# Editing a minibinder against 2-C-methyl-D-erythritol 2,4-cyclodiphosphate synthase

The target is bacterial 2-C-methyl-D-erythritol 2,4-cyclodiphosphate synthase, an enzyme of isoprenoid precursor synthesis. The site is a helical surface with neighbouring loops, which a 64-residue minibinder covers mainly with its strands. All structures and effects on binding here come from computation, not laboratory measurement.

Target: MGNSTRIGQGIDVHPLVEGRPLIVGGVGIPYDRGLEGDTDGDVLTHALMDAILGALALGDLGTYFKSDDPRVQGASSLTLLQQVVVMMKHHGYQLVSADMTIVAQKPKMAPYILAMRENLSRVCECDLDRMSVKATTTDHLGALGREEGIMALCVVLLGI

Starting binder: ERIIMRDVKIKTKVYDSNGELISILFEFIDEDGKENYGIYEAKTDEIWVFRYEDGELKLVATLR

Backbone model:
Amino acid sequence: MGNSTRIGQGIDVHPLVEGRPLIVGGVGIPYDRGLEGDTDGDVLTHALMDAILGALALGDLGTYFKSDDPRVQGASSLTLLQQVVVMMKHHGYQLVSADMTIVAQKPKMAPYILAMRENLSRVCECDLDRMSVKATTTDHLGALGREEGIMALCVVLLGI
Amino acid sequence: ERIIMRDVKIKTKVYDSNGELISILFEFIDEDGKENYGIYEAKTDEIWVFRYEDGELKLVATLR
Repeated sequence: MGNSTRIGQGIDVHPLVEGRPLIVGGVGIPYDRGLEGDTDGDVLTHALMDAILGALALGDLGTYFKSDDPRVQGASSLTLLQQVVVMMKHHGYQLVSADMTIVAQKPKMAPYILAMRENLSRVCECDLDRMSVKATTTDHLGALGREEGIMALCVVLLGI
Repeated sequence: ERIIMRDVKIKTKVYDSNGELISILFEFIDEDGKENYGIYEAKTDEIWVFRYEDGELKLVATLR
């Protein structure tokens, strides 16, 4: 296998809370709760950022985006992803493929998936068909099934 | 302190699904001749200025 490719993965989970908009993959989803976090709580974008950083062996989100940083407070996670993409390009890599899963009991994600893919592929500077987003529930099992939070997973392949 | 921006090049503009601007990535040369990256965050109306130092991308200024 060529030395020009790298694999990375990211996993992120955020609580669902009242009084916040729900932002996933840069898409505002109509809902009565949103994701808690230091940023806009965008769990999908965060998982992608961690996957890219992981593929570069640069650590994780917490290395670069501290919770007490005023810049991070309330920031759009797509803007933070832009910084991660600058890092990726600087290391000579581009995003070849990303395969992502949202784990959420509610709301239904299907109507918003295309927009999520559009936002993420635009920031990552890759074709839309390189950015796959899927959704599933836990069939009401566990904290995710009780709607206590939303999880996202991401695997990426980077290439030169 | 203020950062002088020369040779500004827009690299990427990001919009949400409603067509509203989220962010702009751009590059520029500072007064010392060093390459910098600027990221405009529309939500806060701030520019985050980054430069590579010792092989790491560092935030060197936040401009309003």

The site centres on the target helix carrying T79, Q82, Q83, V86, M87 and H90. Nearby lie the target loop from P70 to S76 and target R122, V123 and E125. Each edit changes the working design, the best binder so far.

## 1. K13E

Problem: Binder K13, on strand 1, only grazes target R122. Determine whether predicted binding rises after K13E.

Solution: No, it stays about flat. E13 also just brushes target R122, probably too remotely for the charge reversal to matter. K13 stays.

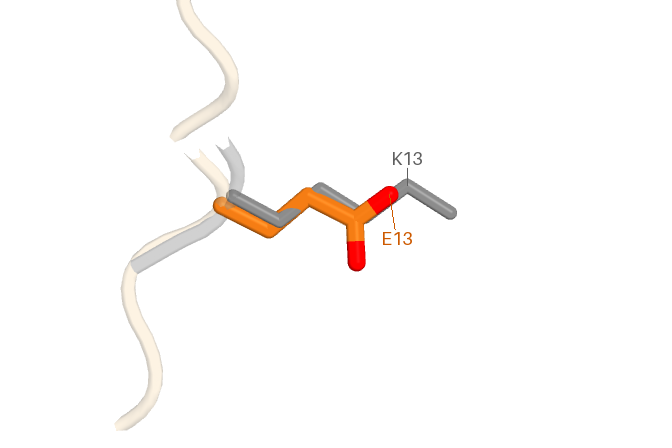
K13E, with no target residue near enough to draw; close-ups show old side chains in gray, new ones in orange and target residues in blue. Only one of the repeated predictions is pictured each time, with dashes for its possible hydrogen bonds; the description keeps to bonds found in a majority of the models.

## 2. Y52H

Problem: Binder Y52, on strand 4, rests against target H90. Does the Y52H variant gain or lose predicted affinity?

Solution: It loses predicted affinity and cannot be placed reliably on the target. A smaller, more polar ring may cover this patch poorly. Y52 stays.

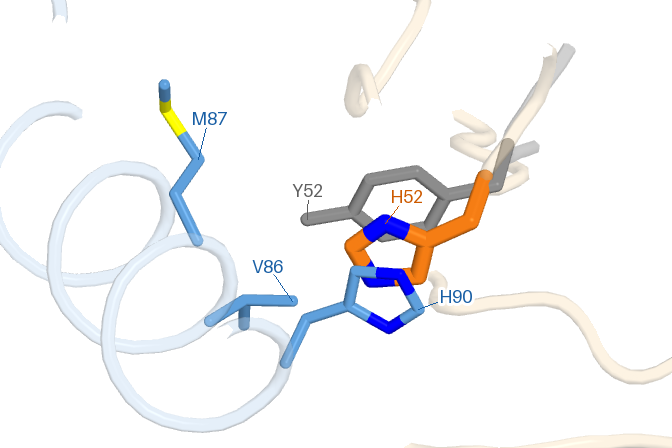
Y52H beside target V86, M87 and H90.

## 3. K43L

Problem: Binder K43, in a loop, hydrogen-bonds to the backbone of target G74. Does K43L weaken or strengthen the modelled grip?

Solution: Neither; the modelled grip is essentially unchanged. Leucine cannot make that bond but leans on target S76, perhaps an even trade. K43 stays.

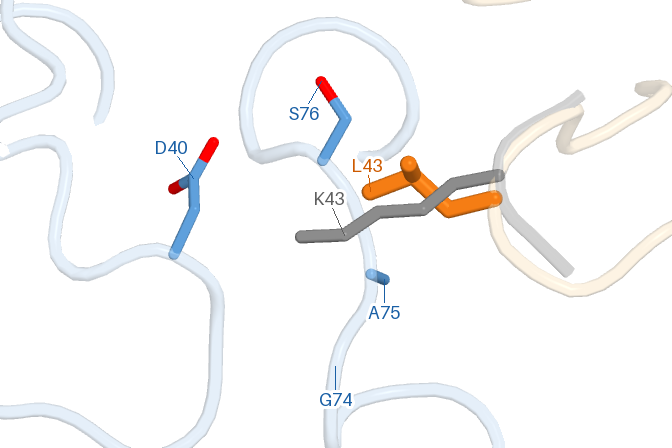
K43L near target G74, A75 and S76.

## 4. F50M

Problem: Binder F50, on strand 4, lies against target Q83. Is F50M worth making?

Solution: Probably, yes; a gain in binding is predicted. M50 still meets target Q83. Binder E41 and K43 settle against target A75 and G74 respectively, while binder L57 leaves target V86. A flexible nonpolar chain may seat better here than a rigid ring. F50M enters the working design.

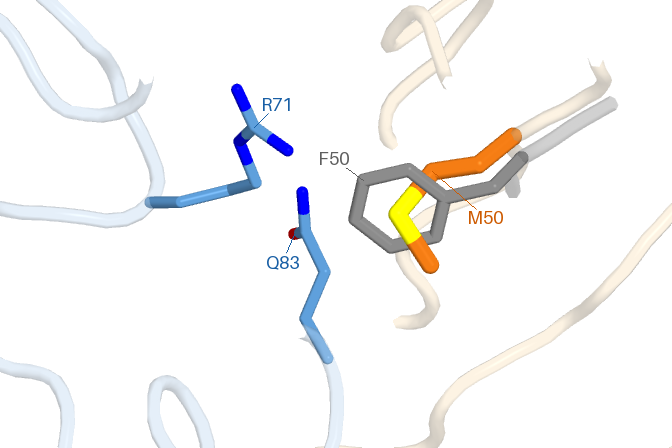
F50M with target R71 and Q83.

## 5. Y52F

Problem: Binder Y52 touches target H90. Is Y52F likely to hurt the interaction?

Solution: No, it is predicted to help. F52 reaches target V86 and M87 as well as H90, suggesting that the ring suits this largely nonpolar patch better without its hydroxyl. Binder T12 trades its hydrogen bond to target E125 for simple contact and now bonds to target Q82, while binder E41 loses contacts with the target loop. Y52F is carried forward.

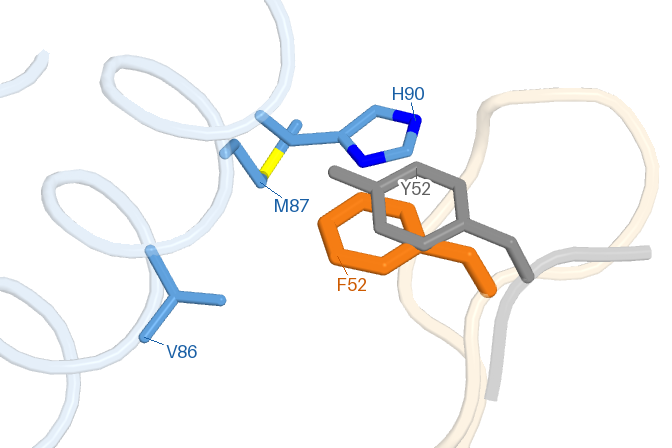
Y52F facing target V86, M87 and H90.

## 6. T12K

Problem: Binder T12, on strand 1, hydrogen-bonds to target Q82 through side chain and backbone, and touches target E125. Is T12K enhancing, neutral or detrimental for predicted affinity?

Solution: Strongly detrimental, by prediction. K12 still touches target E125 and bonds to the backbone of target R122, but the bonds to Q82 vanish. Binder V14 also leaves target L78 and Q82. New contacts from binder Y15 and S17 apparently cannot replace the fit that short, polar threonine allows. T12 stays.

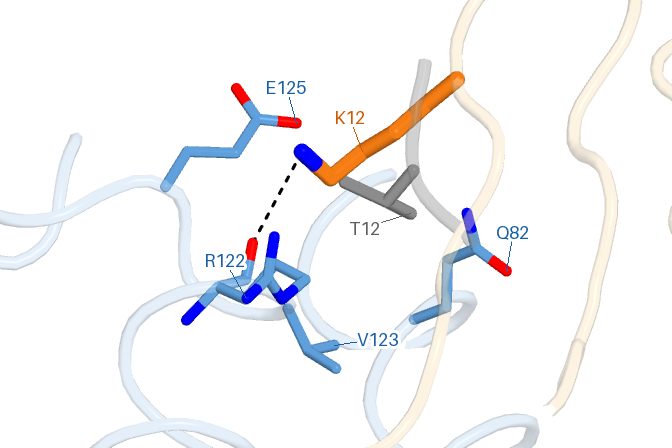
T12K among target Q82, R122, V123 and E125.

## 7. M50Q

Problem: Binder M50 sits against target Q83. Determine whether predicted binding rises after M50Q.

Solution: No, it falls sharply, and no dependable binding arrangement emerges. Glutamine is about as long as methionine, so its polar amide is the likely liability. M50 stays.

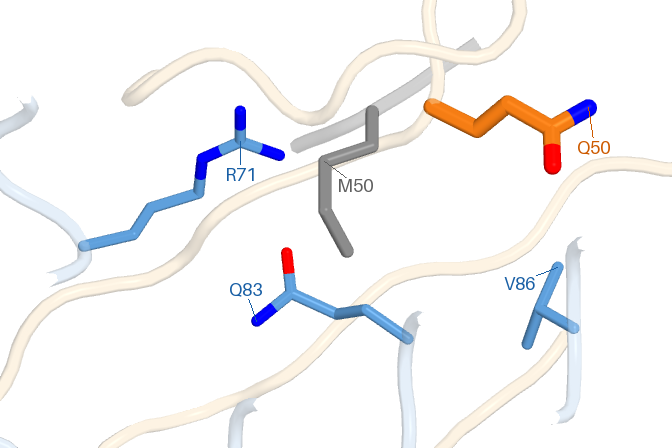
M50Q overlaid on the working design's pose, with target R71, Q83 and V86.

## 8. I39V

Problem: Binder I39, on strand 3, presses against target T79 and Q83. Does the I39V variant gain or lose predicted affinity?

Solution: Neither; predicted affinity is about the same. V39 only skims those residues, but its branched nonpolar side chain apparently still fills enough space. I39 stays.

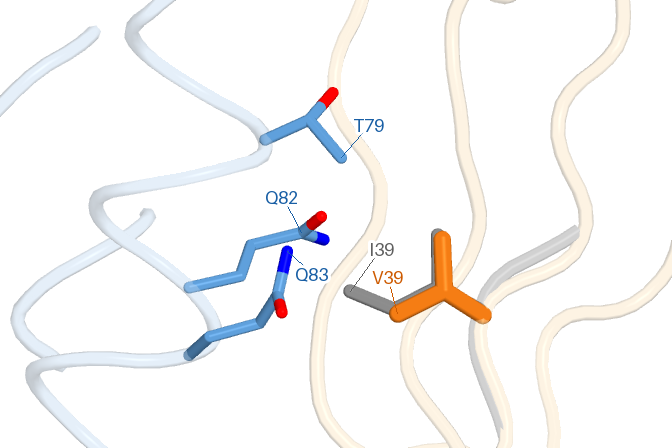
I39V opposite target T79, Q82 and Q83.

## 9. L25F

Problem: Binder L25, on strand 2, nestles against target Q82 and V86. Does L25F weaken or strengthen the modelled grip?

Solution: It greatly weakens the modelled grip. F25 keeps both partners, but binder T12 loses its backbone bond to target Q82 and its contact with target E125, and binder V14 leaves Q82. The bulkier ring may prop strand 1 away from the target. L25 stays.

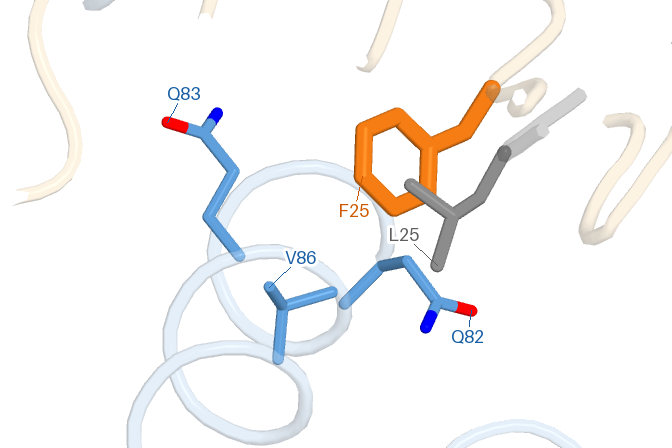
L25F against target Q82, Q83 and V86.

## 10. F52R

Problem: Binder F52 covers target V86, M87 and H90. Is F52R worth making?

Solution: Probably not; binding is predicted to fall steeply, and the binder's placement becomes uncertain. A long, charged side chain is likely a poor partner for valine and methionine. F52 stays.

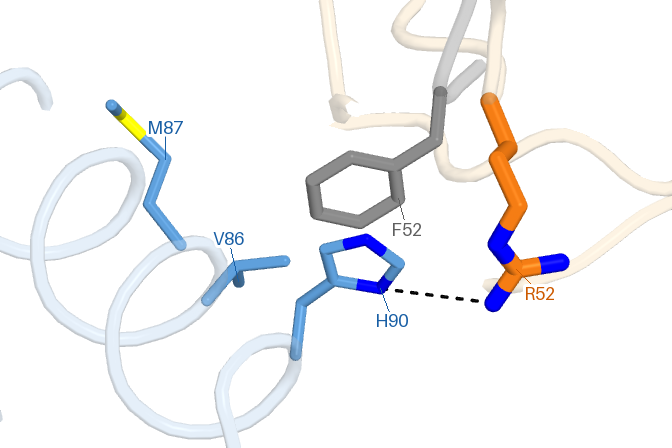
F52R near target V86, M87 and H90.

## 11. F52L

Problem: The ring of binder F52 spans target V86, M87 and H90. Is F52L likely to hurt the interaction?

Solution: Yes, it is predicted to hurt. L52 retains only target H90, and a new backbone bond from binder L57 to target R71 does not make up the difference. Leucine is nonpolar but seems to lack the ring's reach. F52 stays.

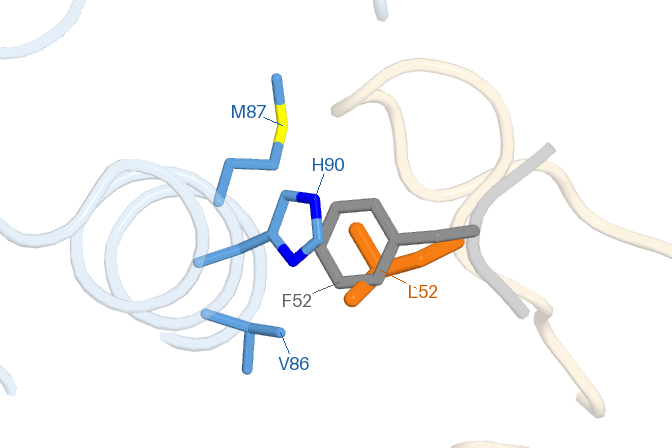
F52L alongside target V86, M87 and H90.

## 12. K43R

Problem: Binder K43 donates a hydrogen bond to the backbone of target G74. Is K43R enhancing, neutral or detrimental for predicted affinity?

Solution: Enhancing, by prediction. R43 bonds to the backbone of target Q73 instead, and arginine's longer reach and broad bonding tip may suit this loop. The contacts do not fully explain the gain, since others disappear, including binder F52 with target M87 and binder L57 with target Q83. K43R joins the working design.

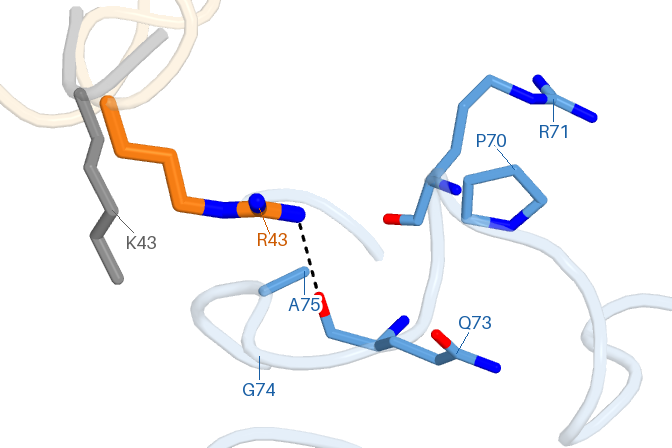
K43R by target R71, Q73, G74 and A75.

## 13. F52W

Problem: Binder F52 now rests on target V86 and H90. Determine whether predicted binding rises after F52W.

Solution: No, it falls. W52 touches target M87 and H90 and hydrogen-bonds to H90, but gives up V86, while binder L57 loses target M87. The double ring is probably too large to sit well beside its neighbours. F52 stays.

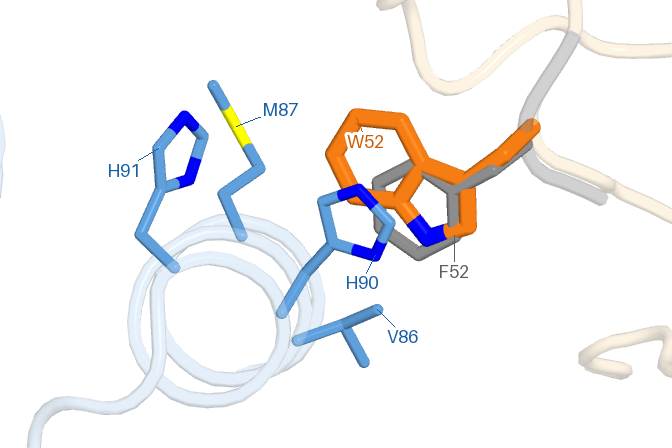
F52W with target V86, M87, H90 and H91.

## 14. S23E

Problem: Binder S23, on strand 2, lies against target T79 and hydrogen-bonds to both T79 and Q82. Does the S23E variant gain or lose predicted affinity?

Solution: It loses much of its predicted affinity, and how it would dock is unclear. Glutamate probably forces bulk and charge into a space suited to a small hydroxyl. S23 stays.

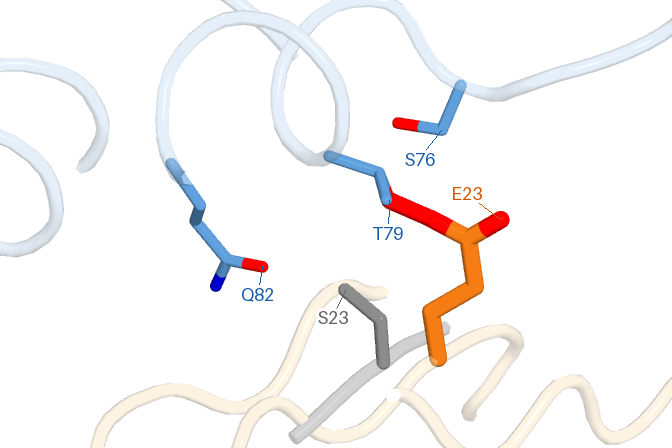
S23E next to target S76, T79 and Q82.

## 15. V14L

Problem: Binder V14, on strand 1, touches target L78 and Q82. Does V14L weaken or strengthen the modelled grip?

Solution: It weakens the modelled grip severely. L14 adds target V123, and some distant contacts return. However, binder T12 loses its backbone bond to target Q82 and its contact with target E125, and binder S17 loses its bond to the backbone of target G28. The longer side chain may dislodge strand 1. V14 stays.

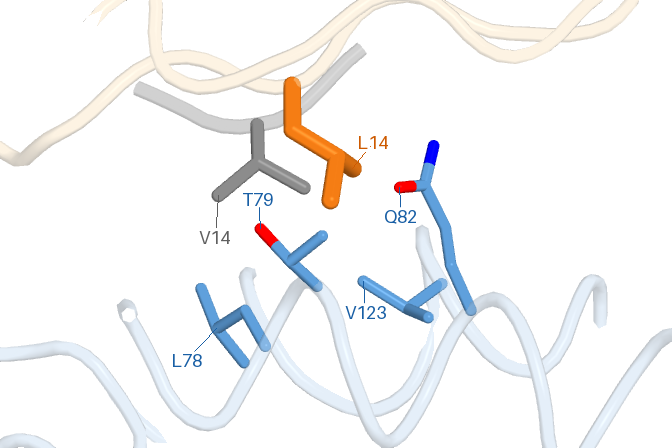
V14L among target L78, T79, Q82 and V123.

## 16. I39A

Problem: Binder I39 abuts target T79 and Q83. Is I39A worth making?

Solution: Probably not; a large drop in binding is predicted. A39 keeps only target T79, and the binder shifts. Binder E41 gains a bond to target T79, but binder T12 loses its hold on target Q82 and E125. Unlike valine, alanine seems too small to support the sheet in place. I39 stays.

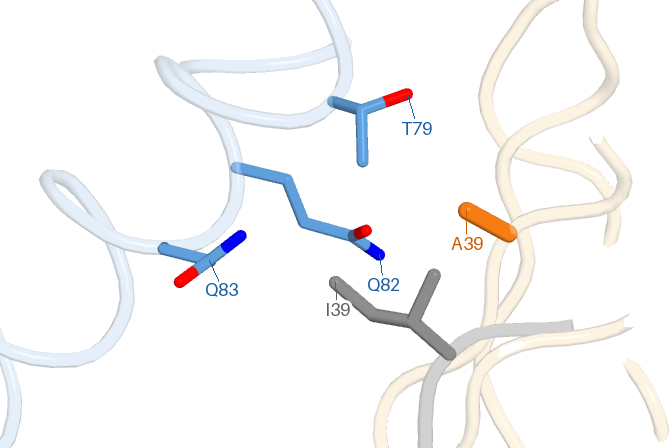
I39A across from target T79, Q82 and Q83.

## The final design

The best design overall is K43R/F50M/Y52F. It is predicted to bind far better than the starting binder, and its interface is modelled with confidence.

Final binder: ERIIMRDVKIKTKVYDSNGELISILFEFIDEDGKENYGIYEARTDEIWVMRFEDGELKLVATLR

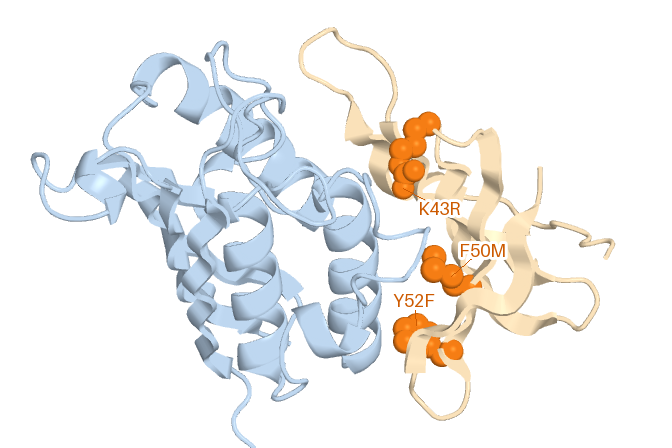
The final complex, with the target pale blue, the binder pale orange and side chains that differ from the start as orange spheres.

## What this target wants

Around target Q82, the predictions favor small, close-fitting side chains. Binder T12 and S23 supply hydrogen bonds, while binder V14 and L25 supply nonpolar contact. Each larger replacement tried at these positions is predicted to cost heavily, even when it adds contacts.

Further along the helix, the predictions favor nonpolar groups of the proper size. Binder position 39 takes isoleucine or valine against target T79 and Q83, but not alanine. Position 50 prefers methionine against target Q83, and the polar glutamine is best avoided. Position 52 prefers phenylalanine over target V86 and H90, ahead of tyrosine, histidine, leucine, tryptophan or arginine.

At the edge, the predictions favor arginine at binder position 43, bonding to the target's loop backbone, while reversing the charge at position 13 matters little. Binder Y37, W48, L57 and L59 also carry the modelled interface, against target R71, T79, V86 and M87, though no trial tests their preferences.